# Nanobody variants against a DUF952 domain-containing protein

A lone cysteine sits in a loop of the site examined on this DUF952 domain-containing protein, a surface that also includes aromatic side chains, an alanine-rich helix and a proline-rich loop. The binder was a 120-residue nanobody (VHH). Every structure and every verdict on binding below came from computation rather than experiment.

Target sequence: MSRAPILHLTRAEAFRGLAEGEPLRPASLAAEGFIHCTATAEVLLAVANAFYREAPGEFLVLVIDPDRLAAPLKHEPPAPPPPAGHPLAGRLFPHIYGPLNRDAIVAVRAARRAPDGTFLAV

Starting nanobody sequence: QVQLVESGGGVVQPGRSLRLSCAASGFTISTYTMGWYRQAPGKQRELVASIVGYSDRTNYADSVKGRFTISRDNSKNTMYLQMNSLKPEDTAVYYCATFAPWWQDEPSYWGQGTQVTVSS

Predicted complex (target, then binder):
Amino acid sequence: MSRAPILHLTRAEAFRGLAEGEPLRPASLAAEGFIHCTATAEVLLAVANAFYREAPGEFLVLVIDPDRLAAPLKHEPPAPPPPAGHPLAGRLFPHIYGPLNRDAIVAVRAARRAPDGTFLAV
Amino acid sequence: QVQLVESGGGVVQPGRSLRLSCAASGFTISTYTMGWYRQAPGKQRELVASIVGYSDRTNYADSVKGRFTISRDNSKNTMYLQMNSLKPEDTAVYYCATFAPWWQDEPSYWGQGTQVTVSS
Repeated sequence: MSRAPILHLTRAEAFRGLAEGEPLRPASLAAEGFIHCTATAEVLLAVANAFYREAPGEFLVLVIDPDRLAAPLKHEPPAPPPPAGHPLAGRLFPHIYGPLNRDAIVAVRAARRAPDGTFLAV
Repeated sequence: QVQLVESGGGVVQPGRSLRLSCAASGFTISTYTMGWYRQAPGKQRELVASIVGYSDRTNYADSVKGRFTISRDNSKNTMYLQMNSLKPEDTAVYYCATFAPWWQDEPSYWGQGTQVTVSS
């Protein structure tokens, strides 16, 4: 693997409900045109706590080898933009422009959460 | 509390037009990606059109491209779907829906729906 992996946060129920070999097509792919990813676990943890703290349930972190992606990968400003002055402002984020093929996923980790929904580790 | 309320549905003849409205409360529509979905009897709900929350970028299902236009008025916190050249196959319940930031697996909020019927 010549490039660092990228990360995608998804609901455990949605991922486990896929048939074997079925590519991931989050509903936002059709609505926005791409799949949201982050370059690091540090950034993903910040995103999870900024936007997903109140979302109930178990989340998984998909570790993706960008060299195995079937769809185009672009690095673009965050969508939606973070608040002005936020540490994520000005960073570029990996966006996958198409379905996520399963053989690009090289590991699956459970996101760890406190009882109040705070993400502790990804 | 987030609430989405659709209006503007009705019964129309083929070739006519309708304009659907989705009034949003509890959030600012320019922040979230929003979409119009439809569900015909016995079929799965499908995306018809979407508008990305931080831009004016829009997407359309192939079946409606060139006939339907999604838009929004941020001052009224309202999204619209202009439906021109309506066909019988456009008959469905139309729902507006929105994604919370980075909530990707499914839309986070849905309206109650408005019926559109296209028949002679």

Residues are numbered sequentially along each chain, not by an antibody scheme. All mutations were in the binder, and each design was built from and compared with the parent sequence, meaning the best one up to that point.

## The center of CDR3

The first design combined Pro101Gly and Asp105Asn in CDR3. Binder Pro101 had rested against target Phe51, while binder Asp105 had hydrogen-bonded to target Thr10 and the Arg11 backbone. With both mutations applied, contact with the target was predicted to strengthen, and this design became the parent sequence.

The new Asn105 hydrogen-bonded to target Tyr52 and the backbones of Leu9, Ala27 and Ser28. Binder Trp103, previously against target Ala55, now reached target Leu9 and His36. Exchanging rigid proline for flexible glycine may have let the loop reseat, although the two mutations were not tested separately.

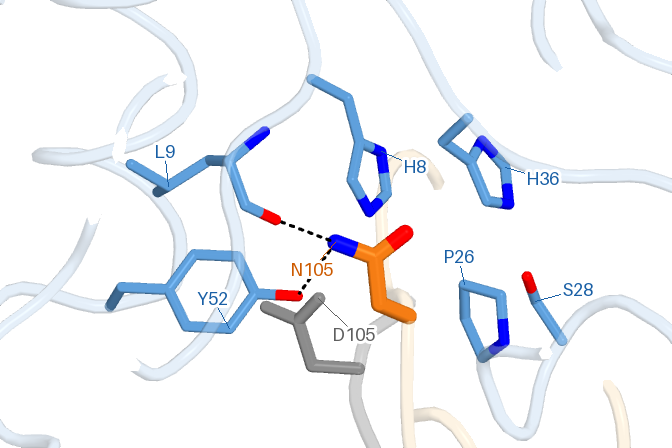
Asp105Asn with target His8, Leu9, Ser28, His36 and Tyr52, the old binder overlaid on the new pose (old side chain gray, new one orange, target residues blue). In every panel, a dashed line is a polar contact in that particular model; a bond that most other predictions lack is treated as absent in the text.

Trp103Pro replaced a CDR3 side chain that lay in a pocket lined by target residues including His36, Leu44, Val47, Phe51 and Phe93, where it hydrogen-bonded to the backbone of the cysteine, Cys37. Computationally, this binder compared unfavorably with the parent sequence. Proline only grazed target His36 and Tyr52, probably because its small ring could neither fill the pocket nor donate a hydrogen bond.

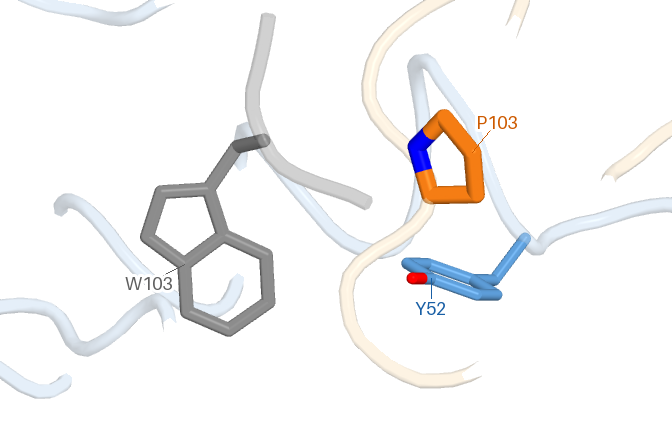
Trp103Pro beside target Tyr52, with the old binder overlaid on the new pose.

## CDR2 and the edges of the interface

The next design paired Asn59Leu in CDR2 with Glu106Gln in CDR3. Binder Asn59 had hydrogen-bonded to the backbone of target Ala31, and binder Glu106 had formed a salt bridge with target Arg11. Under these mutations, the modelled interface became far weaker. Leucine lay against target Ala31 and Glu32, and glutamine scarcely reached target Arg11. The lost hydrogen bond, the lost charge pair or both could have been responsible.

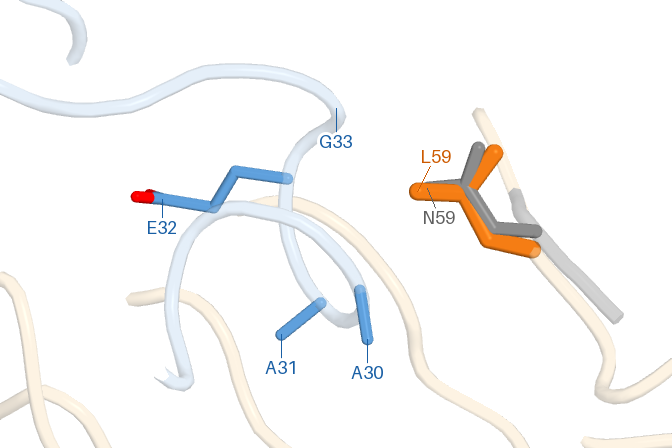
Asn59Leu with target Ala30, Ala31, Glu32 and Gly33.

Gly53Glu added an acidic side chain at a CDR2 position that had only brushed target Ala79. Against the parent sequence, this variant lost on predicted affinity. The glutamate contacted Ala79 but also approached target Glu32, which lost its hydrogen bond to binder Thr33. Crowding may have contributed, compounded by repulsion between the carboxylates.

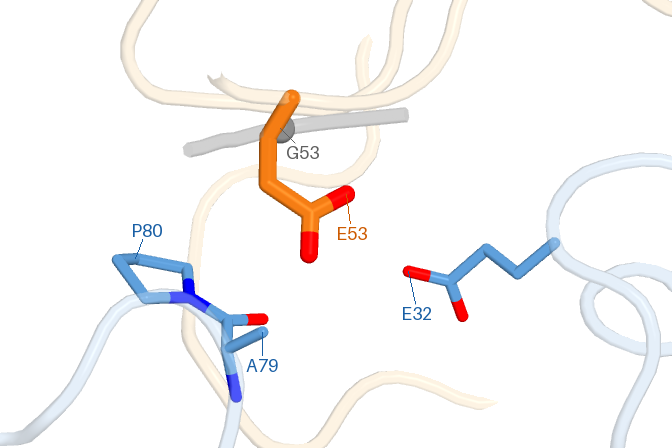
Gly53Glu with target Glu32, Ala79 and Pro80.

In CDR1, Tyr32Arg replaced a ring that had leaned on target Pro80. The resulting binder was expected to stick better than the parent sequence, and the mutation was carried forward. Arginine made no lasting contact with the target. Binder Trp102 gained contact with target Pro81, but binder Thr31 and Tyr54 lost theirs with target Pro80, so the contacts did not clearly explain the gain.

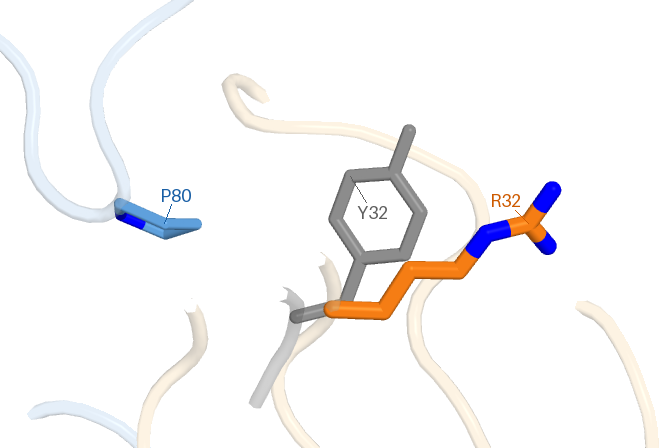
Tyr32Arg near target Pro80.

## The aromatic pocket and the proline-rich loop

Trp103Tyr placed a smaller aromatic where the indole had filled the pocket and bonded to target Cys37. The models indicated that this likely disfavored complex formation. Tyrosine kept much of the packing and hydrogen-bonded to the backbone of target His36 instead, but it no longer contacted target Leu44 or Phe93. A single ring apparently filled the space less completely.

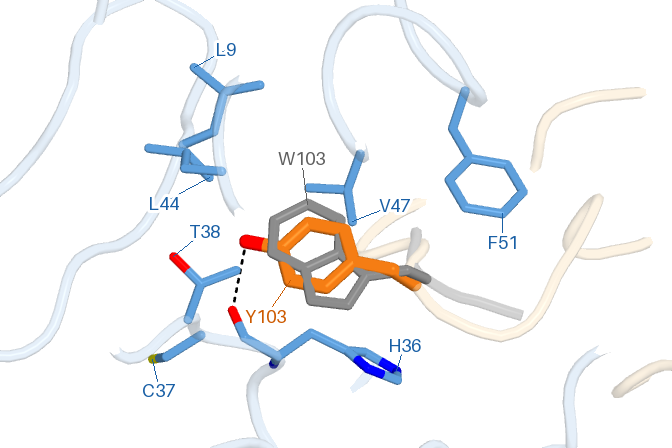
Trp103Tyr among target His36, Cys37, Thr38, Leu44, Val47 and Phe51.

Tyr54Gly removed a CDR2 side chain that had lain against target Pro81. With this mutation, binding was predicted to strengthen, and the design became the new parent sequence. Glycine made only glancing contact with Pro81, while binder Thr33 regained packing against target Ala31 that had been lost with Tyr32Arg. Removing the ring may have let neighboring residues settle closer to the target helix.

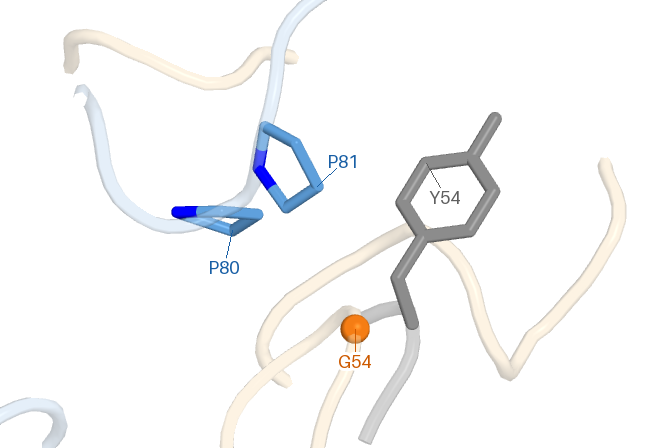
Tyr54Gly beside target Pro80 and Pro81.

Gly53Tyr introduced a ring at the adjacent position, where glycine had skimmed target Pro80 and Pro81. In the calculations, this variant bound far less favorably than the parent sequence. Tyrosine packed along target Ala79, Pro80 and Pro81, but binder Thr33 lost its contact with target Ala31 and its hydrogen bond to Glu32. Glutamate had broken the same bond, suggesting that bulk here disturbed the helix contact regardless of charge.

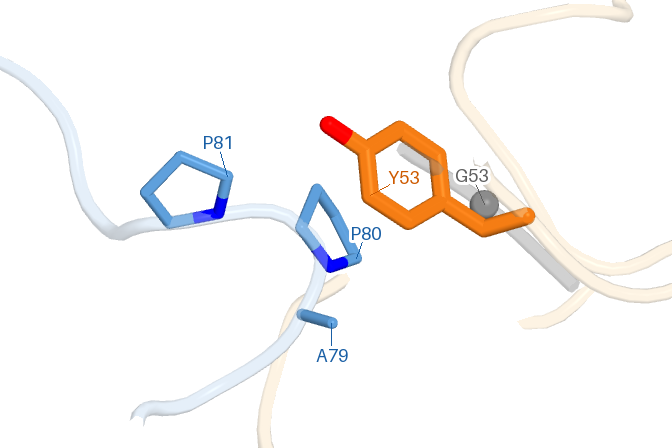
Gly53Tyr with target Ala79, Pro80 and Pro81.

## CDR3 and its CDR2 partners

Gly101Ala and Pro107Ile changed two CDR3 residues that had lightly touched target Phe51 and Ala27, respectively. Under this pair, the computed interface became weaker. Alanine settled against Phe51, and isoleucine remained marginal. Binder Trp102 lost contact with target Val47, and binder Asn105 lost its bond to target Leu9. The added methyl group may have shifted the loop, but an effect of Pro107Ile could not be excluded.

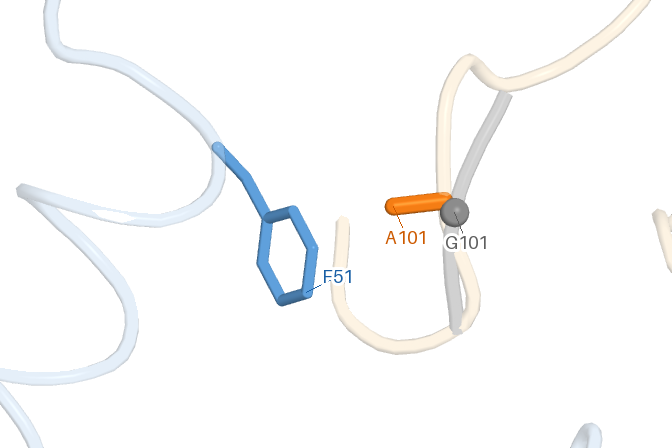
Gly101Ala next to target Phe51.

Trp103Thr exchanged the indole, which spanned the pocket from target Cys37 to Phe93, for a short, branched side chain. Against the parent sequence, the variant lost heavily on predicted affinity. Threonine retained only target Val47 and Phe93, and the salt bridge between binder Glu106 and target Arg11 disappeared. As with proline and tyrosine, incomplete filling of the pocket was the likely cause.

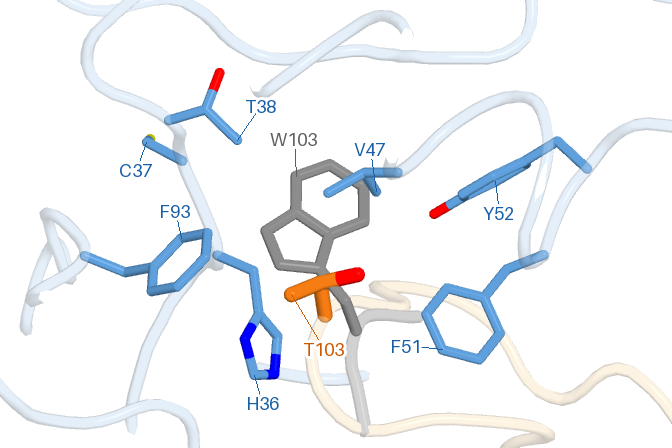
Trp103Thr among target His36, Cys37, Val47, Phe51, Tyr52 and Phe93.

Ser50Tyr in CDR2 was combined with Trp102Ile in CDR3. Binder Ser50 had hydrogen-bonded to the backbone of target Ala31, while binder Trp102 had bridged target Val47, Phe51 and Phe93 and the proline-rich loop. The binder bearing both mutations was predicted to stick far worse than the parent sequence. No reliable bound arrangement emerged, so the loss could not be traced to particular contacts.

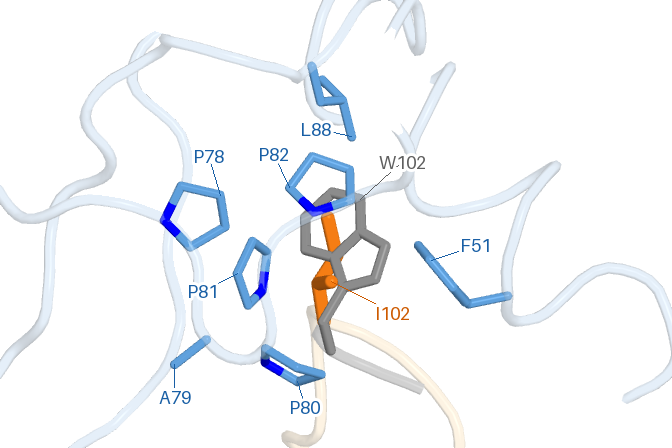
Trp102Ile with target Phe51, Pro78, Pro80, Pro81, Pro82 and Leu88.

Another design joined Arg57Asn in CDR2 with Trp103Lys. The arginine had hydrogen-bonded to the backbone of target Glu32, and the tryptophan had occupied the pocket beside target Cys37. Together, the mutations were predicted to disfavor complex formation strongly. Asparagine made no persistent contact. Lysine kept the Cys37 hydrogen bond but packed only against target Val47, Phe51 and Phe93. That bond may have been insufficient without a broad ring, although the two mutations could not be disentangled.

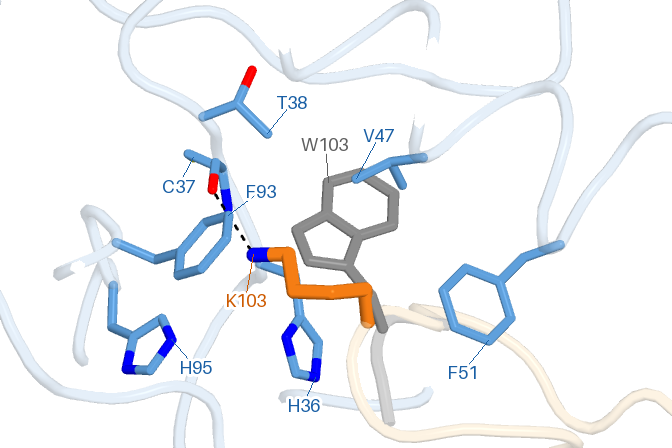
Trp103Lys among target His36, Cys37, Thr38, Val47, Phe51 and Phe93.

Gly101Tyr altered only the CDR3 glycine at the edge of target Phe51. When it was applied, contact with the target was expected to weaken sharply. Tyrosine packed against Phe51, which lost contact with binder Gln104. As in the alanine design, binder Trp102 parted from target Val47 and binder Asn105 lost its bond to target Leu9. Proline, alanine and tyrosine had each contacted Phe51 in designs that trailed their glycine counterparts, suggesting that the loop fitted best without a side chain here.

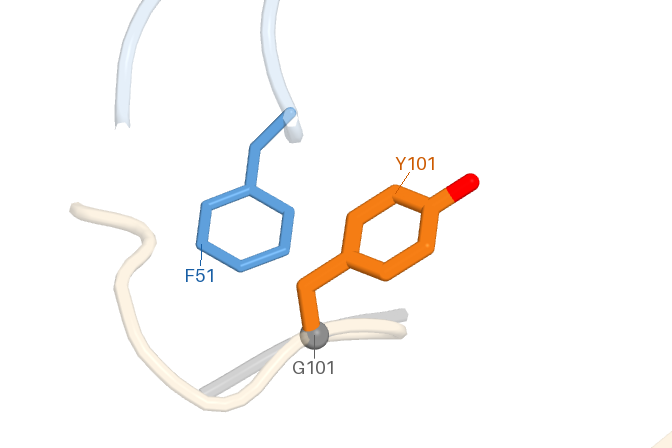
Gly101Tyr next to target Phe51.

## CDR1 and CDR3 along the helix and proline-rich loop

Thr33Lys placed a positive charge in CDR1, where threonine had contacted target Ala31 and hydrogen-bonded to Glu32. Computationally, this binder compared very unfavorably with the parent sequence. Lysine formed a salt bridge with Glu32 and reached target Pro80, but it gave up Ala31, and binder Trp102 lost contact with target Pro81. The long side chain probably disrupted a close fit that mattered more than the charge pair.

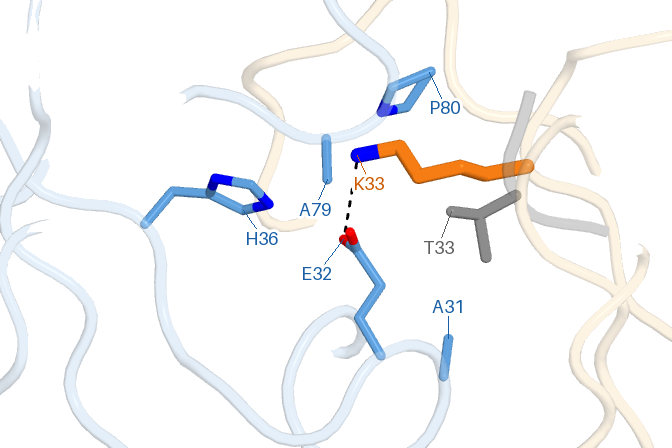
Thr33Lys with target Ala31, Glu32, His36, Ala79 and Pro80.

Trp102Ile was then tested alone, removing a ring that had touched target Pro78, Pro80, Pro81, Pro82, His86 and Leu88 as well as Val47, Phe51 and Phe93. Under this mutation, the modelled interface became much weaker. Isoleucine held only Pro78 and Pro80, and binder Trp103 lost its bond to target Cys37. The indole therefore seemed both to cover the prolines and to brace its neighbor, and its removal was costly even without Ser50Tyr.

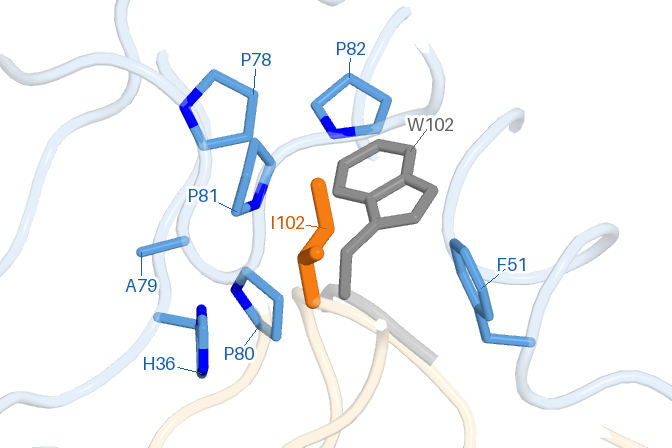
Trp102Ile with target His36, Phe51, Pro78, Pro80, Pro81 and Pro82.

Phe99Ile and Gln104Leu were made together in CDR3. The phenylalanine had covered target Ala27, Ser28 and Ala31, while the glutamine had contacted target Phe51 and bonded through its own backbone to target His36. Against the parent sequence, this variant fell far behind on predicted affinity. Isoleucine kept only Ala31, leucine shifted to target Tyr52, and binder Trp103 lost its bond to target Cys37. Either mutation might have displaced the loop.

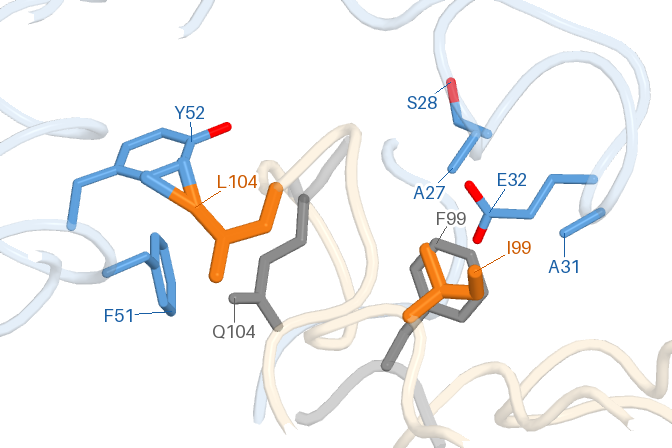
Gln104Leu and Phe99Ile with target Ala27, Ser28, Ala31, Glu32, Phe51 and Tyr52.

Thr33Arg replaced the CDR1 threonine that sat against target Ala31 and Glu32. The binder bearing it was expected to stick much less well than the parent sequence. Arginine formed a salt bridge with Glu32 and a hydrogen bond to target His36, yet neither it nor binder framework residue Leu47 kept contact with target Ala31. As with lysine, the added length probably cost more than the new polar contacts returned.

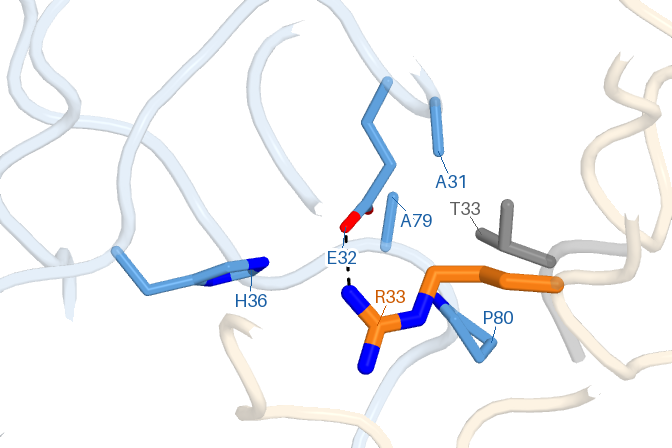
Thr33Arg with target Ala31, Glu32, His36, Ala79 and Pro80.

## The whole interface

The best design carried Tyr32Arg, Tyr54Gly, Pro101Gly and Asp105Asn. It was predicted to bind far better than the starting nanobody, and its interface was modelled with confidence.

Final nanobody sequence: QVQLVESGGGVVQPGRSLRLSCAASGFTISTRTMGWYRQAPGKQRELVASIVGGSDRTNYADSVKGRFTISRDNSKNTMYLQMNSLKPEDTAVYYCATFAGWWQNEPSYWGQGTQVTVSS

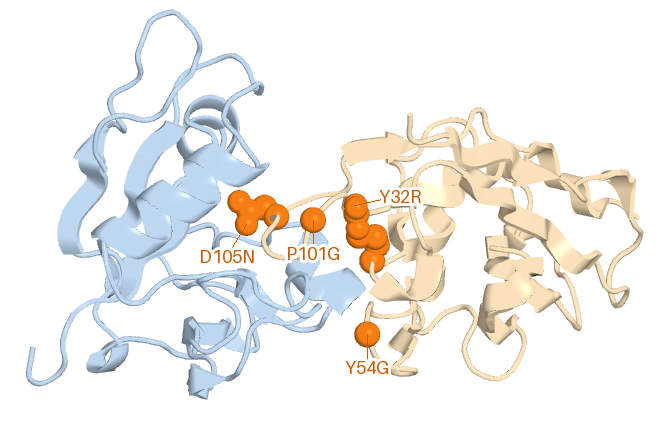
The final complex, with the target pale blue, the binder pale orange and side chains that differ from the start shown as orange spheres.

The predictions favored two adjacent tryptophans in CDR3. Binder Trp103 filled the pocket and bonded to the backbone of target Cys37, while binder Trp102 covered the proline-rich loop. Beside them, the preferred binder had a flexible Gly101 and a neutral, hydrogen-bonding Asn105. It also retained Phe99, Ser50, Arg57 and Asn59 against the target helix, Gln104 beside target His36, and Glu106 opposite target Arg11, although these residues and Asn105 were tested only in double mutants.

Near target Ala31, Glu32 and the prolines, the predictions favored small binder residues: threonine at position 33 and glycine at 53 and 54. Arginine was preferred to tyrosine at binder position 32, for reasons that remained unclear. The changes to avoid, by these predictions, were shrinking either tryptophan, adding bulk at binder position 53 or 101, and placing a long cation at position 33, even when it formed a salt bridge with target Glu32.